# Fitting a nanobody to a PemK/MazF toxin

A lysine sits between a glycine and a proline in one of the target's loops, offering a binder both a hydrocarbon stem and a positive tip. Nearby lies a mostly nonpolar patch of leucine, alanine, valine and proline. The target is a PemK/MazF family toxin from a type II toxin-antitoxin system of Alphaproteobacteria, and the binder is a 115-residue nanobody.

Target sequence: MKRGAVVLAVVPGEYGKPRPAVVVQSNLFIPHHPSIIICPITSELQDTPISRLPVHSTKKNGLHLPSEIMIDKVIALHRKRIGPVIGALDEDTMLQLSRLLATFLGIAG

Starting nanobody: QLQLVESGGGLVQAGGSMRLSCAASRNVAYLLIGWHRQAPGKQRELVAKIVFGIIDYADSVKGRFTISRDNTKNTVYLQMNSLKVEDTAVYYCAASGWYSDHLYWGQGTQVTVSS

Structure prediction before any mutation:
């Protein structure tokens, strides 16, 4: 598992069902850190350009439906909440995601 | 389409043990799987759920019931020990996938605990 992996994860919530998520934690801290930082991925599209990044389903990313990465829902999860790797995002998508995260978190300013 | 079939229910004396099985028509390793029960005149309630390595139990069954999964058989189990009359209910297996809020339900299996 490394940054850019698409995983199934259980985000805390009413039902606790697994959903796709992309790992955004630095590769330096993934092997041993007790938590993993992810952005959830949803197929409930809102088209909100700063808080959501559209992503198409592909064989490489493991998604089955047109989706959005939820930048505004970035969260740290205990490792036990991280299930299998189902794919990976491409480099261009990860670059866009990284830029949106920096903007949303205020670290680019 | 996911199909769930419960088995293993029946009549048991209080203090006894019973194991329920939930057979799935396809791989359930990465689904949220739960056991629910509905006693006569009561609403269906969550008993236990499992997703990945995360297991949760209702307070009323903690220490007495154990949920487990055999991914090679696509089967989830509920081991019920120290059974009480109040455990009498129809037990349902339910599953939730990762793209839908829809729950898939089994037909239910009756568990009757006699004093």
């Amino acid at each position: 598992m490394k940054r850019g992996a698409v995983v199934l994860a259980v985000v805390p919530g009413e039902y606790g069902k697994p959903r796709p998520a992309v790992v955004v934690q630095s590769n330096l801290f993934i092997p041993h850190h007790p938590s993993i930082i992810i952005c959830p991925i949803t197929s409930e599209l809102q088209d909100t350009p700063i808080s959501r990044l559209p992503v198409h389903s592909t064989k490489k990313n493991g998604l089955h439906l047109p989706s959005e990465i939820m930048i505004d829902k970035v969260i740290a999860l205990h490792r036990k909440r991280i299930g299998p790797v189902i794919g990976a995002l491409d480099e261009d998508t990860m670059l866009q995601l990284s830029r949106l995260l920096a903007t949303f978190l205020g670290i680019a300013g | 389409q996911l199909q769930l079939v419960e088995s293993g229910g029946g009549l048991v004396q209080a203090g006894g043990s019973m194991r329920l099985s939930c057979a799935a028509s396809r791989n359930v390793a990465y689904l949220l799987i739960g056991w629910h029960r509905q006693a006569p005149g009561k609403q269906r309630e969550l008993v236990a759920k499992i997703v990945f390595g995360i297991i949760d139990y209702a307070d009323s069954v903690k220490g007495r019931f154990t949920i487990s999964r055999d991914n090679t058989k696509n089967t989830v189990y509920l081991q019920m020990n120290s059974l009480k009359v109040e455990d009498t209910a129809v037990y349902y297996c339910a599953a939730s996938g990762w793209y839908s809020d829809h729950l898939y339900w089994g037909q239910g299996t009756q568990v009757t605990v006699s004093s």

Every structure here is modeled, and every binding outcome is a prediction rather than a measurement. Residues are numbered sequentially along each chain, without an antibody numbering scheme.

In the starting model, the nanobody's CDR1 loop rests Tyr30 on the target's Leu8 and Pro84. CDR2 gathers Val51, Phe52 and Ile54 around the target's Val10. CDR3 sets Trp98 and Tyr99 against the target's His64, while its Asp101 forms a salt bridge with that loop lysine, Lys17. Each trial mutates the incumbent, the best design so far.

## Trial 1: L32W/K49I

The nanobody's Leu32, in CDR1, leans on the target's Lys17, and Lys49, in CDR2, grazes the target's Tyr15. Binding with L32W/K49I is predicted to worsen sharply, and the starting design stays. The variant has no reliable modeled position on the target, so the added bulk, the lost charge or both could be responsible.

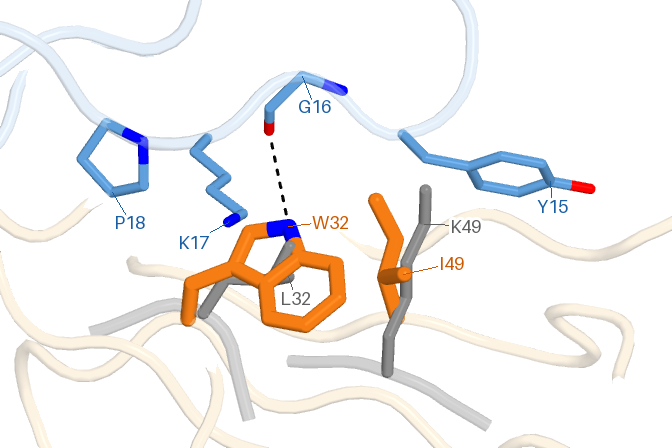
L32W/K49I beside the target's Tyr15, Gly16, Lys17 and Pro18, with old side chains in gray, new ones in orange and target residues in blue. Throughout, dashed lines are the polar contacts of just the one model drawn; the discussion ignores those that don't recur across predictions.

## Trial 2: L32I/F52Y

Leu32 becomes its isomer, and Phe52 gains a hydroxyl. The original ring nestles among the target's Leu8, Ala9, Val10, Pro18 and the stretch from Arg81 to Pro84. Variant L32I/F52Y is predicted to be strongly affinity-lowering and is dropped. No trustworthy complex emerges, and this trial cannot separate the two mutations.

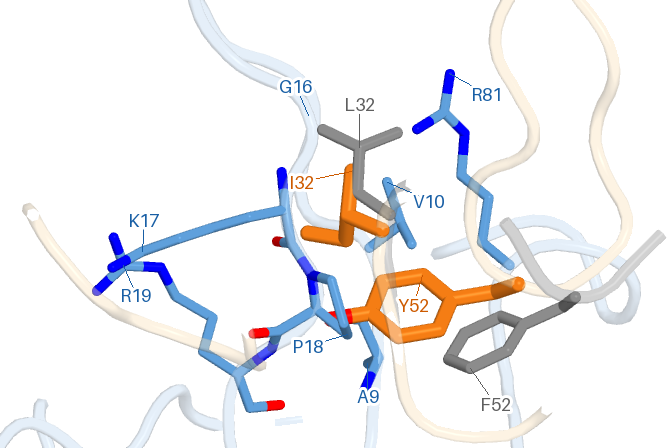
L32I/F52Y laid onto the earlier design's pose, near the target's Val10, Lys17, Pro18 and Arg81.

## Trial 3: V51L/F52W

Two CDR2 neighbors grow, both of which touch the target's Val10 and Pro18. In the V51L/F52W variant, the predicted bond with the target is far weaker than in the incumbent. Crowding is a plausible cause, though the model is too uncertain to show it.

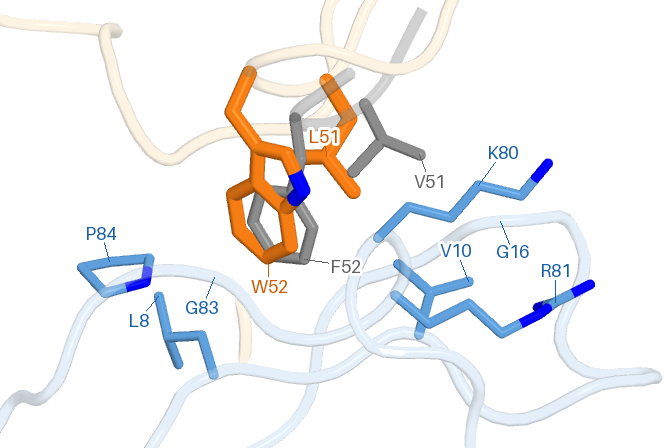
V51L/F52W with the target's Leu8, Val10, Arg81 and Pro84.

## Trial 4: F52Y

Tyrosine alone now replaces Phe52, between the target's Leu8 strand and Pro84 loop. The modeled interaction between the target and the F52Y variant suffers. Its contacts cannot be read with confidence, but burying a hydroxyl without a partner is generally costly. The steeper fall in trial 2 suggests that L32I adds a penalty there.

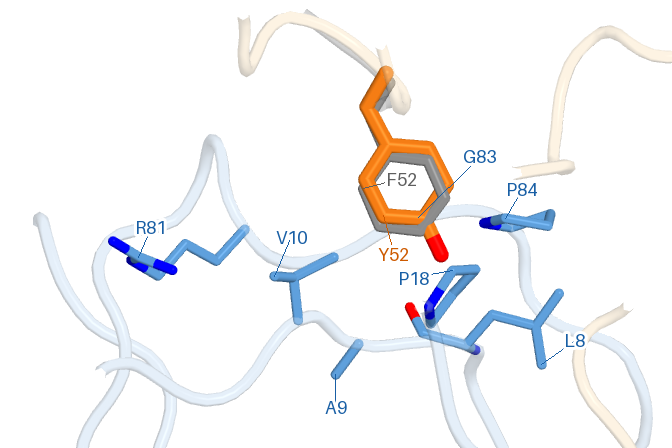
F52Y among the target's Leu8, Ala9, Val10, Pro18 and Pro84.

## Trial 5: F52I

Isoleucine replaces the Phe52 ring that lies against the target's Val10 and Gly83. Predicted affinity after F52I is reduced, and the nanobody's placement becomes doubtful. Since isoleucine is also hydrophobic, shape probably matters here too.

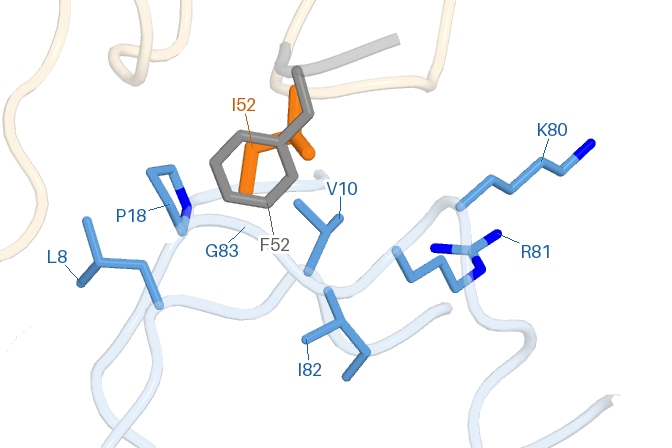
F52I with the target's Leu8, Val10, Pro18, Ile82 and Gly83.

## Trial 6: K49I/F52W

Lys49, at the edge of the target's Tyr15, loses its charge, while Phe52 becomes a larger aromatic over the nonpolar patch. Binding with K49I/F52W is expected to worsen greatly, with no dependable structure to inspect. Both mutations have appeared in other unfavorable pairs, but neither is isolated.

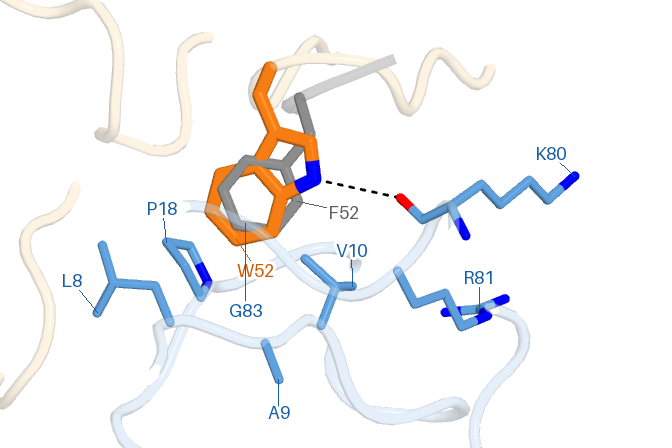
The F52W mutation near the target's Leu8, Val10, Pro18 and Arg81.

## Trial 7: K49M

Methionine keeps much of the reach of Lys49, which only brushes the target's Tyr15, but carries no charge. Variant K49M is computed to be strongly affinity-lowering and finds no convincing fit. Such a slight original contact does not explain so large a loss.

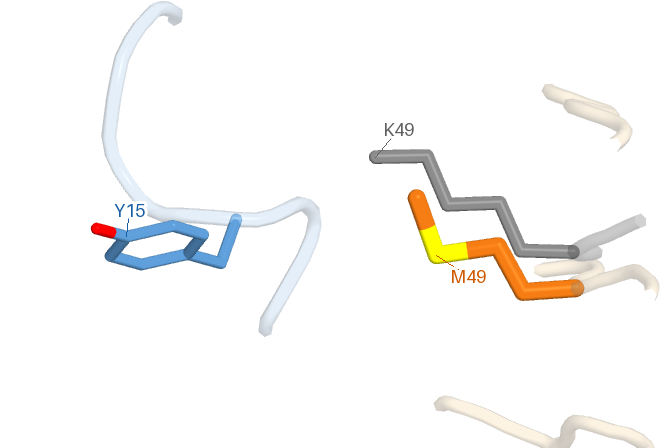
K49M beside the target's Tyr15.

## Trial 8: F52L

Leucine takes the place of Phe52 against the target's Leu8, Val10 and Pro84. In the F52L variant, the modeled bond with the target is weaker than in the incumbent. The new contacts are uncertain, but as with isoleucine, a branched side chain may cover this surface less well than a flat ring.

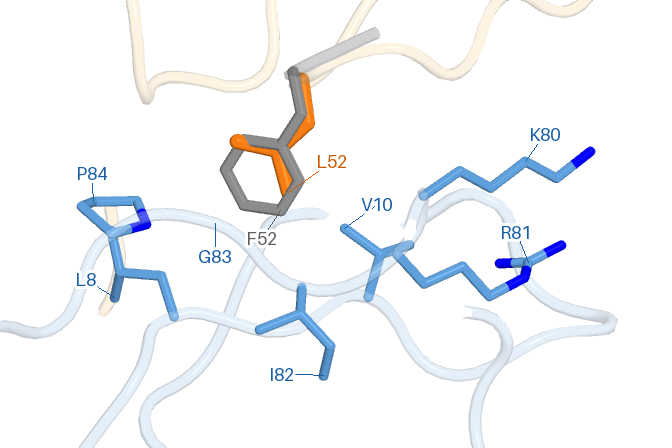
F52L with the target's Leu8, Val10 and Lys80 through Pro84.

## Trial 9: Y99F

In CDR3, Tyr99 touches the target's Ser43, His64 and Leu65 and hydrogen-bonds to the His64 backbone. Phenylalanine removes its hydroxyl. The interaction between the target and the Y99F variant is predicted to suffer. No clear binding geometry emerges, although losing that hydrogen bond is a reasonable explanation.

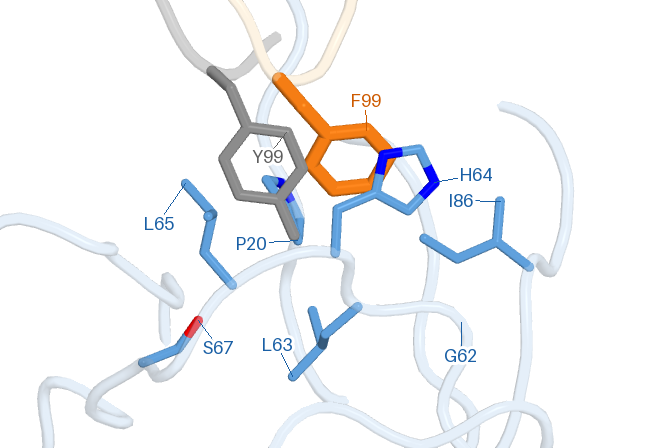
Y99F near the target's Pro20, Leu63, His64 and Leu65.

## Trial 10: K49E

Glutamate reverses the charge of Lys49 next to the target's Tyr15. Computed affinity after K49E is reduced, and the arrangement of the complex is unresolved. The loss is milder than with neutral methionine, so charge alone seems an incomplete explanation.

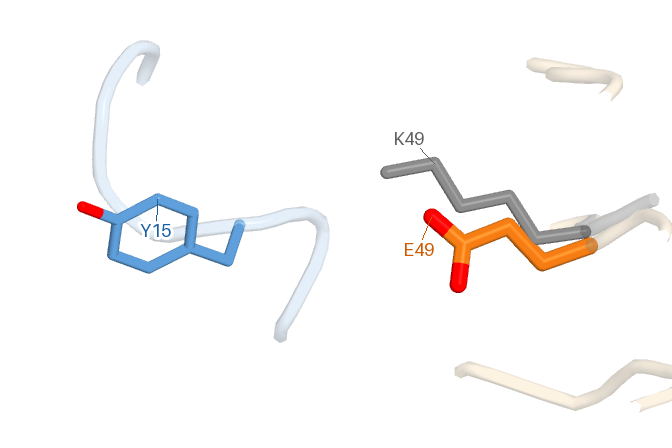
K49E beside the target's Tyr15.

## Trial 11: Y30F/I54L

Tyr30 rests on the target's Leu8 and Pro84, and Ile54 on its Val10 and Arg81. Binding with Y30F/I54L is predicted to hold at about the same level. Phe30 keeps Pro84 but loses Leu8, while Leu54 retains its partners and adds the target's Lys80. These conservative changes may offset each other or simply matter little. The starting design remains the incumbent.

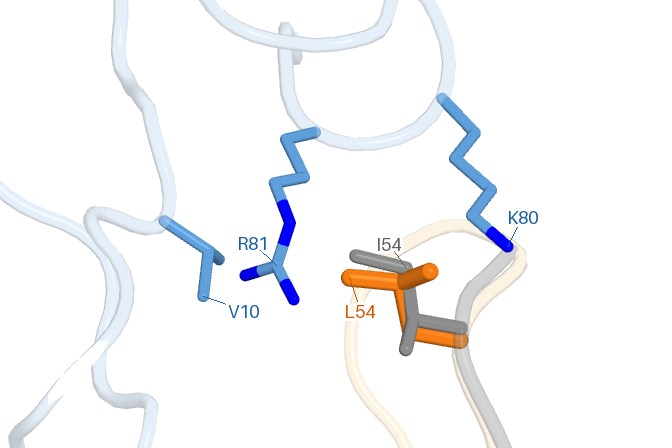
The I54L mutation with the target's Val10, Lys80 and Arg81.

## Trial 12: L32Y

An aromatic ring replaces Leu32 alongside the target's Lys17. Variant L32Y is predicted to be affinity-lowering. It cannot be placed reliably, but one reading is that the target's loop leaves too little room for tyrosine.

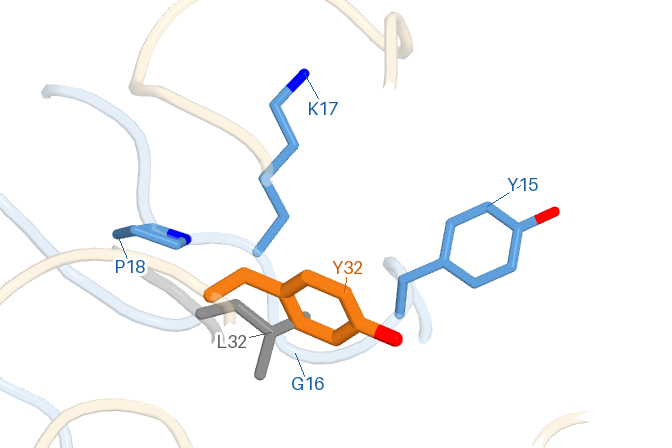
L32Y beside the target's loop from Tyr15 to Pro18.

## Trial 13: F52N/Y99S

Small polar residues replace Phe52 on the target's nonpolar patch and Tyr99 at its His64. In the F52N/Y99S variant, the bond with the target is expected to be far weaker than in the incumbent. No credible complex results. Removing both rings probably strips away packing in CDR2 and CDR3 at once.

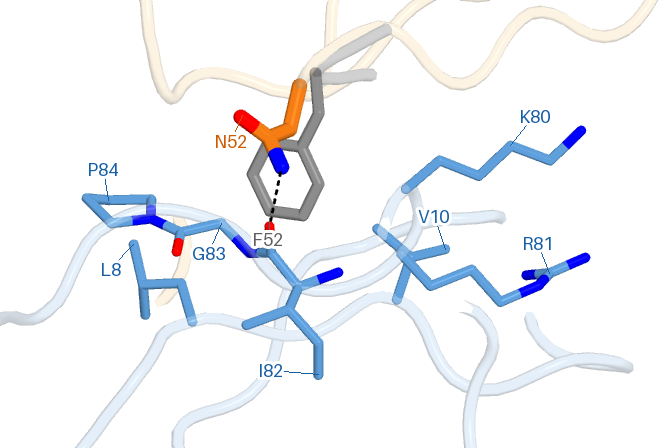
The F52N mutation with the target's Leu8, Val10, Ile82 and Pro84.

## Trial 14: L31F/K49S

Leu31, in CDR1, skims the target's Pro18, much as Lys49 skims its Tyr15. The predicted interaction between the target and the L31F/K49S variant suffers badly. The model leaves the new contacts unsettled. The result fits the other losses at position 49, although Phe31 may contribute.

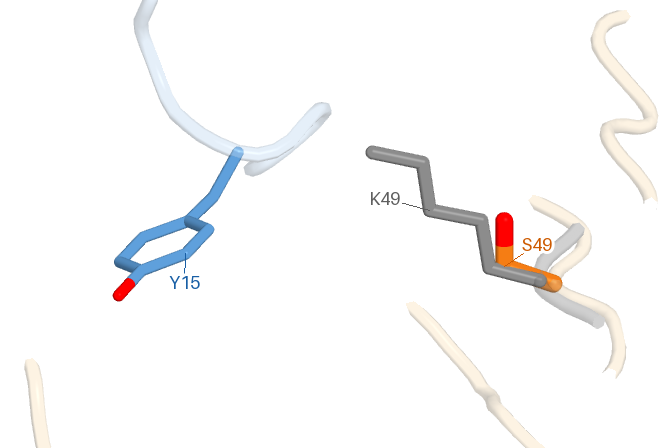
The K49S mutation beside the target's Tyr15.

## Trial 15: L32F/F52L

Leu32, by the target's Lys17, and Phe52, by its Val10, trade side chains. Expected affinity after L32F/F52L is greatly reduced, with no well-defined fit. F52L alone costs less, which again suggests that a ring at position 32 is unwelcome. The starting design is still the incumbent.

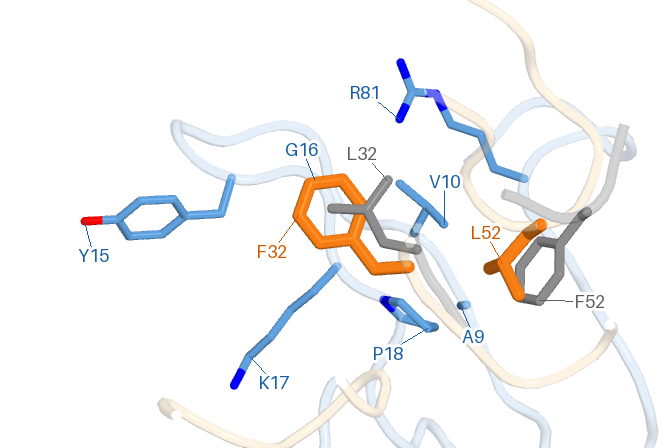
L32F/F52L laid onto the earlier design's pose, near the target's Val10, Tyr15, Lys17 and Pro18.

## Trial 16: L32G

Glycine removes the Leu32 side chain that leans on the target's Lys17. Binding with L32G is predicted to improve, and this variant becomes the incumbent.

Gly32 makes only glancing contact with the target's Gly16 and Pro18, but the interface shifts elsewhere. Tyr30 reaches the target's Ile86, and Gly53 forms a backbone-to-backbone hydrogen bond with its Lys80. In exchange, Val51 leaves the target's Pro18, Phe52 leaves its Arg81, and Ser100 loses a backbone hydrogen bond to its Lys17. Less bulk, or a more flexible backbone, may let the nanobody settle more comfortably.

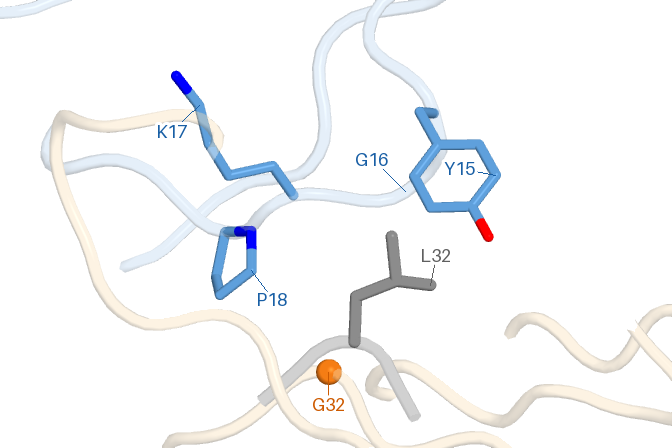
L32G with the target's Tyr15, Gly16, Lys17 and Pro18.

## Trial 17: G97A

Gly97, in CDR3, lies just within reach of the target's Pro18, and alanine adds a methyl group. Variant G97A is predicted to be strongly affinity-enhancing, so the incumbent now carries L32G/G97A.

Ala97 itself only grazes the target's Lys17. Its neighbor Trp98, however, gains packing against the target's Pro18 and Leu63. Meanwhile Ile54 parts from the target's Val10, and Tyr99 from its Pro20 and Ser43. Alanine allows fewer backbone conformations than glycine, so it may steady CDR3 in a shape that seats the tryptophan better.

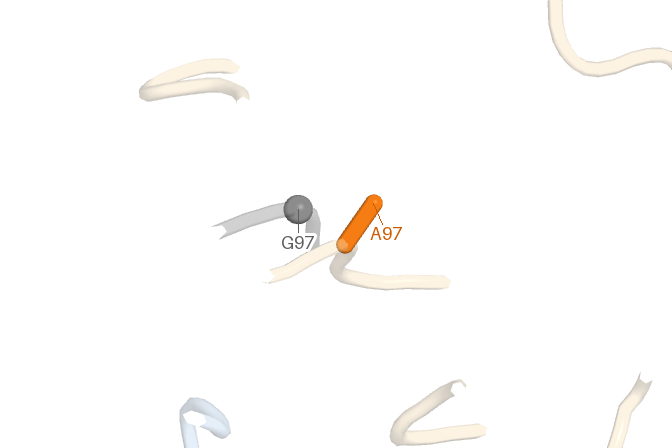
G97A, with no target residue close enough to be drawn.

## Trial 18: I54L

In the incumbent, Ile54 lies against Lys80 and Arg81, in a helical part of the target. In the I54L variant, the modeled bond with the target is about as strong as in the incumbent. Leu54 keeps those contacts and regains the target's Val10, apparently to little effect. The mutation is not carried forward.

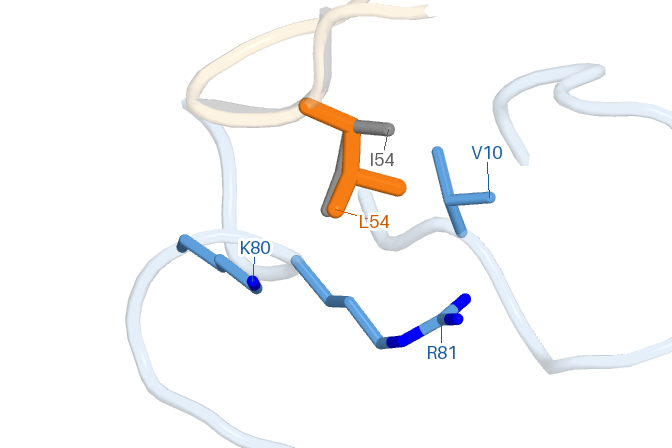
I54L against the target's Val10, Lys80 and Arg81.

## Trial 19: I54L/Y99D

Leucine again replaces Ile54 by the target's Lys80 and Arg81, while aspartate replaces Tyr99, which now rests only on the target's His64. The interaction between the target and the I54L/Y99D variant is predicted to benefit, and both mutations are kept.

Leu54 reaches Val10 as before. Asp99 both touches and hydrogen-bonds to His64, and the Ala97 backbone gains a hydrogen bond to the target's Lys17. Because I54L alone changes little, Y99D probably supplies the gain, though it may depend on its partner. A carboxylate is a good hydrogen-bond acceptor for histidine, which could explain the preference.

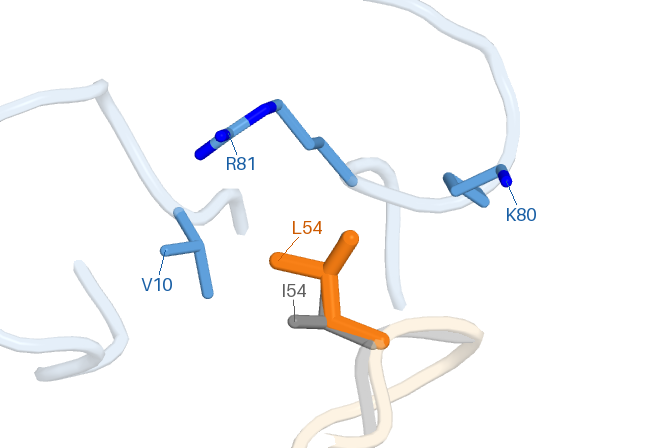
The I54L mutation beside the target's Val10, Lys80 and Arg81.

## The design with L32G/I54L/G97A/Y99D

The best design overall carries these four mutations. Its interface is modeled with confidence, and its predicted binding is far better than that of the starting nanobody.

Final sequence: QLQLVESGGGLVQAGGSMRLSCAASRNVAYLGIGWHRQAPGKQRELVAKIVFGLIDYADSVKGRFTISRDNTKNTVYLQMNSLKVEDTAVYYCAASAWDSDHLYWGQGTQVTVSS

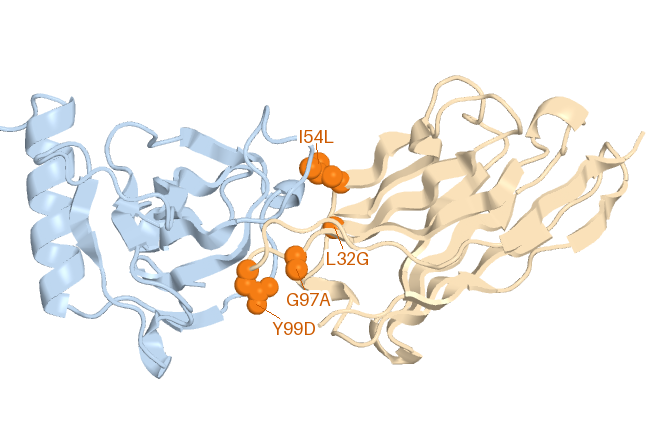
The whole final complex, with the target in pale blue, the nanobody in pale orange and the side chains that differ from the start as orange spheres.

## What this target wants from a binder

The predictions favor aromatic packing on the target's Leu8, Val10, Pro18, Pro84 and Ile86, supplied by the nanobody's Tyr30, Phe52 and Trp98. Position 52 prefers phenylalanine: tyrosine, isoleucine and leucine each fare worse, as do pairs containing tryptophan or asparagine. Trp98 is never mutated, so its importance is inferred from its contacts. Position 54 accepts either isoleucine or leucine.

Near the target's Lys17 loop, the models favor small residues, with glycine at 32 and alanine at 97. Hydrogen bonds complete the final interface. The nanobody's Gly53 backbone meets the target's Lys80, the backbones of Ala97 and Ser100 meet its Lys17, and Asp99 meets its His64. Position 99 seems to want a side chain that can hydrogen-bond there.

The predictions argue against rings at 32, phenylalanine at 99, and replacing Phe52 or Lys49, though all of these are tested only on the starting design. Lys49 hardly meets the target, yet every variant that changes it is predicted to bind more weakly, so a faint contact is no guarantee that a residue is free to change.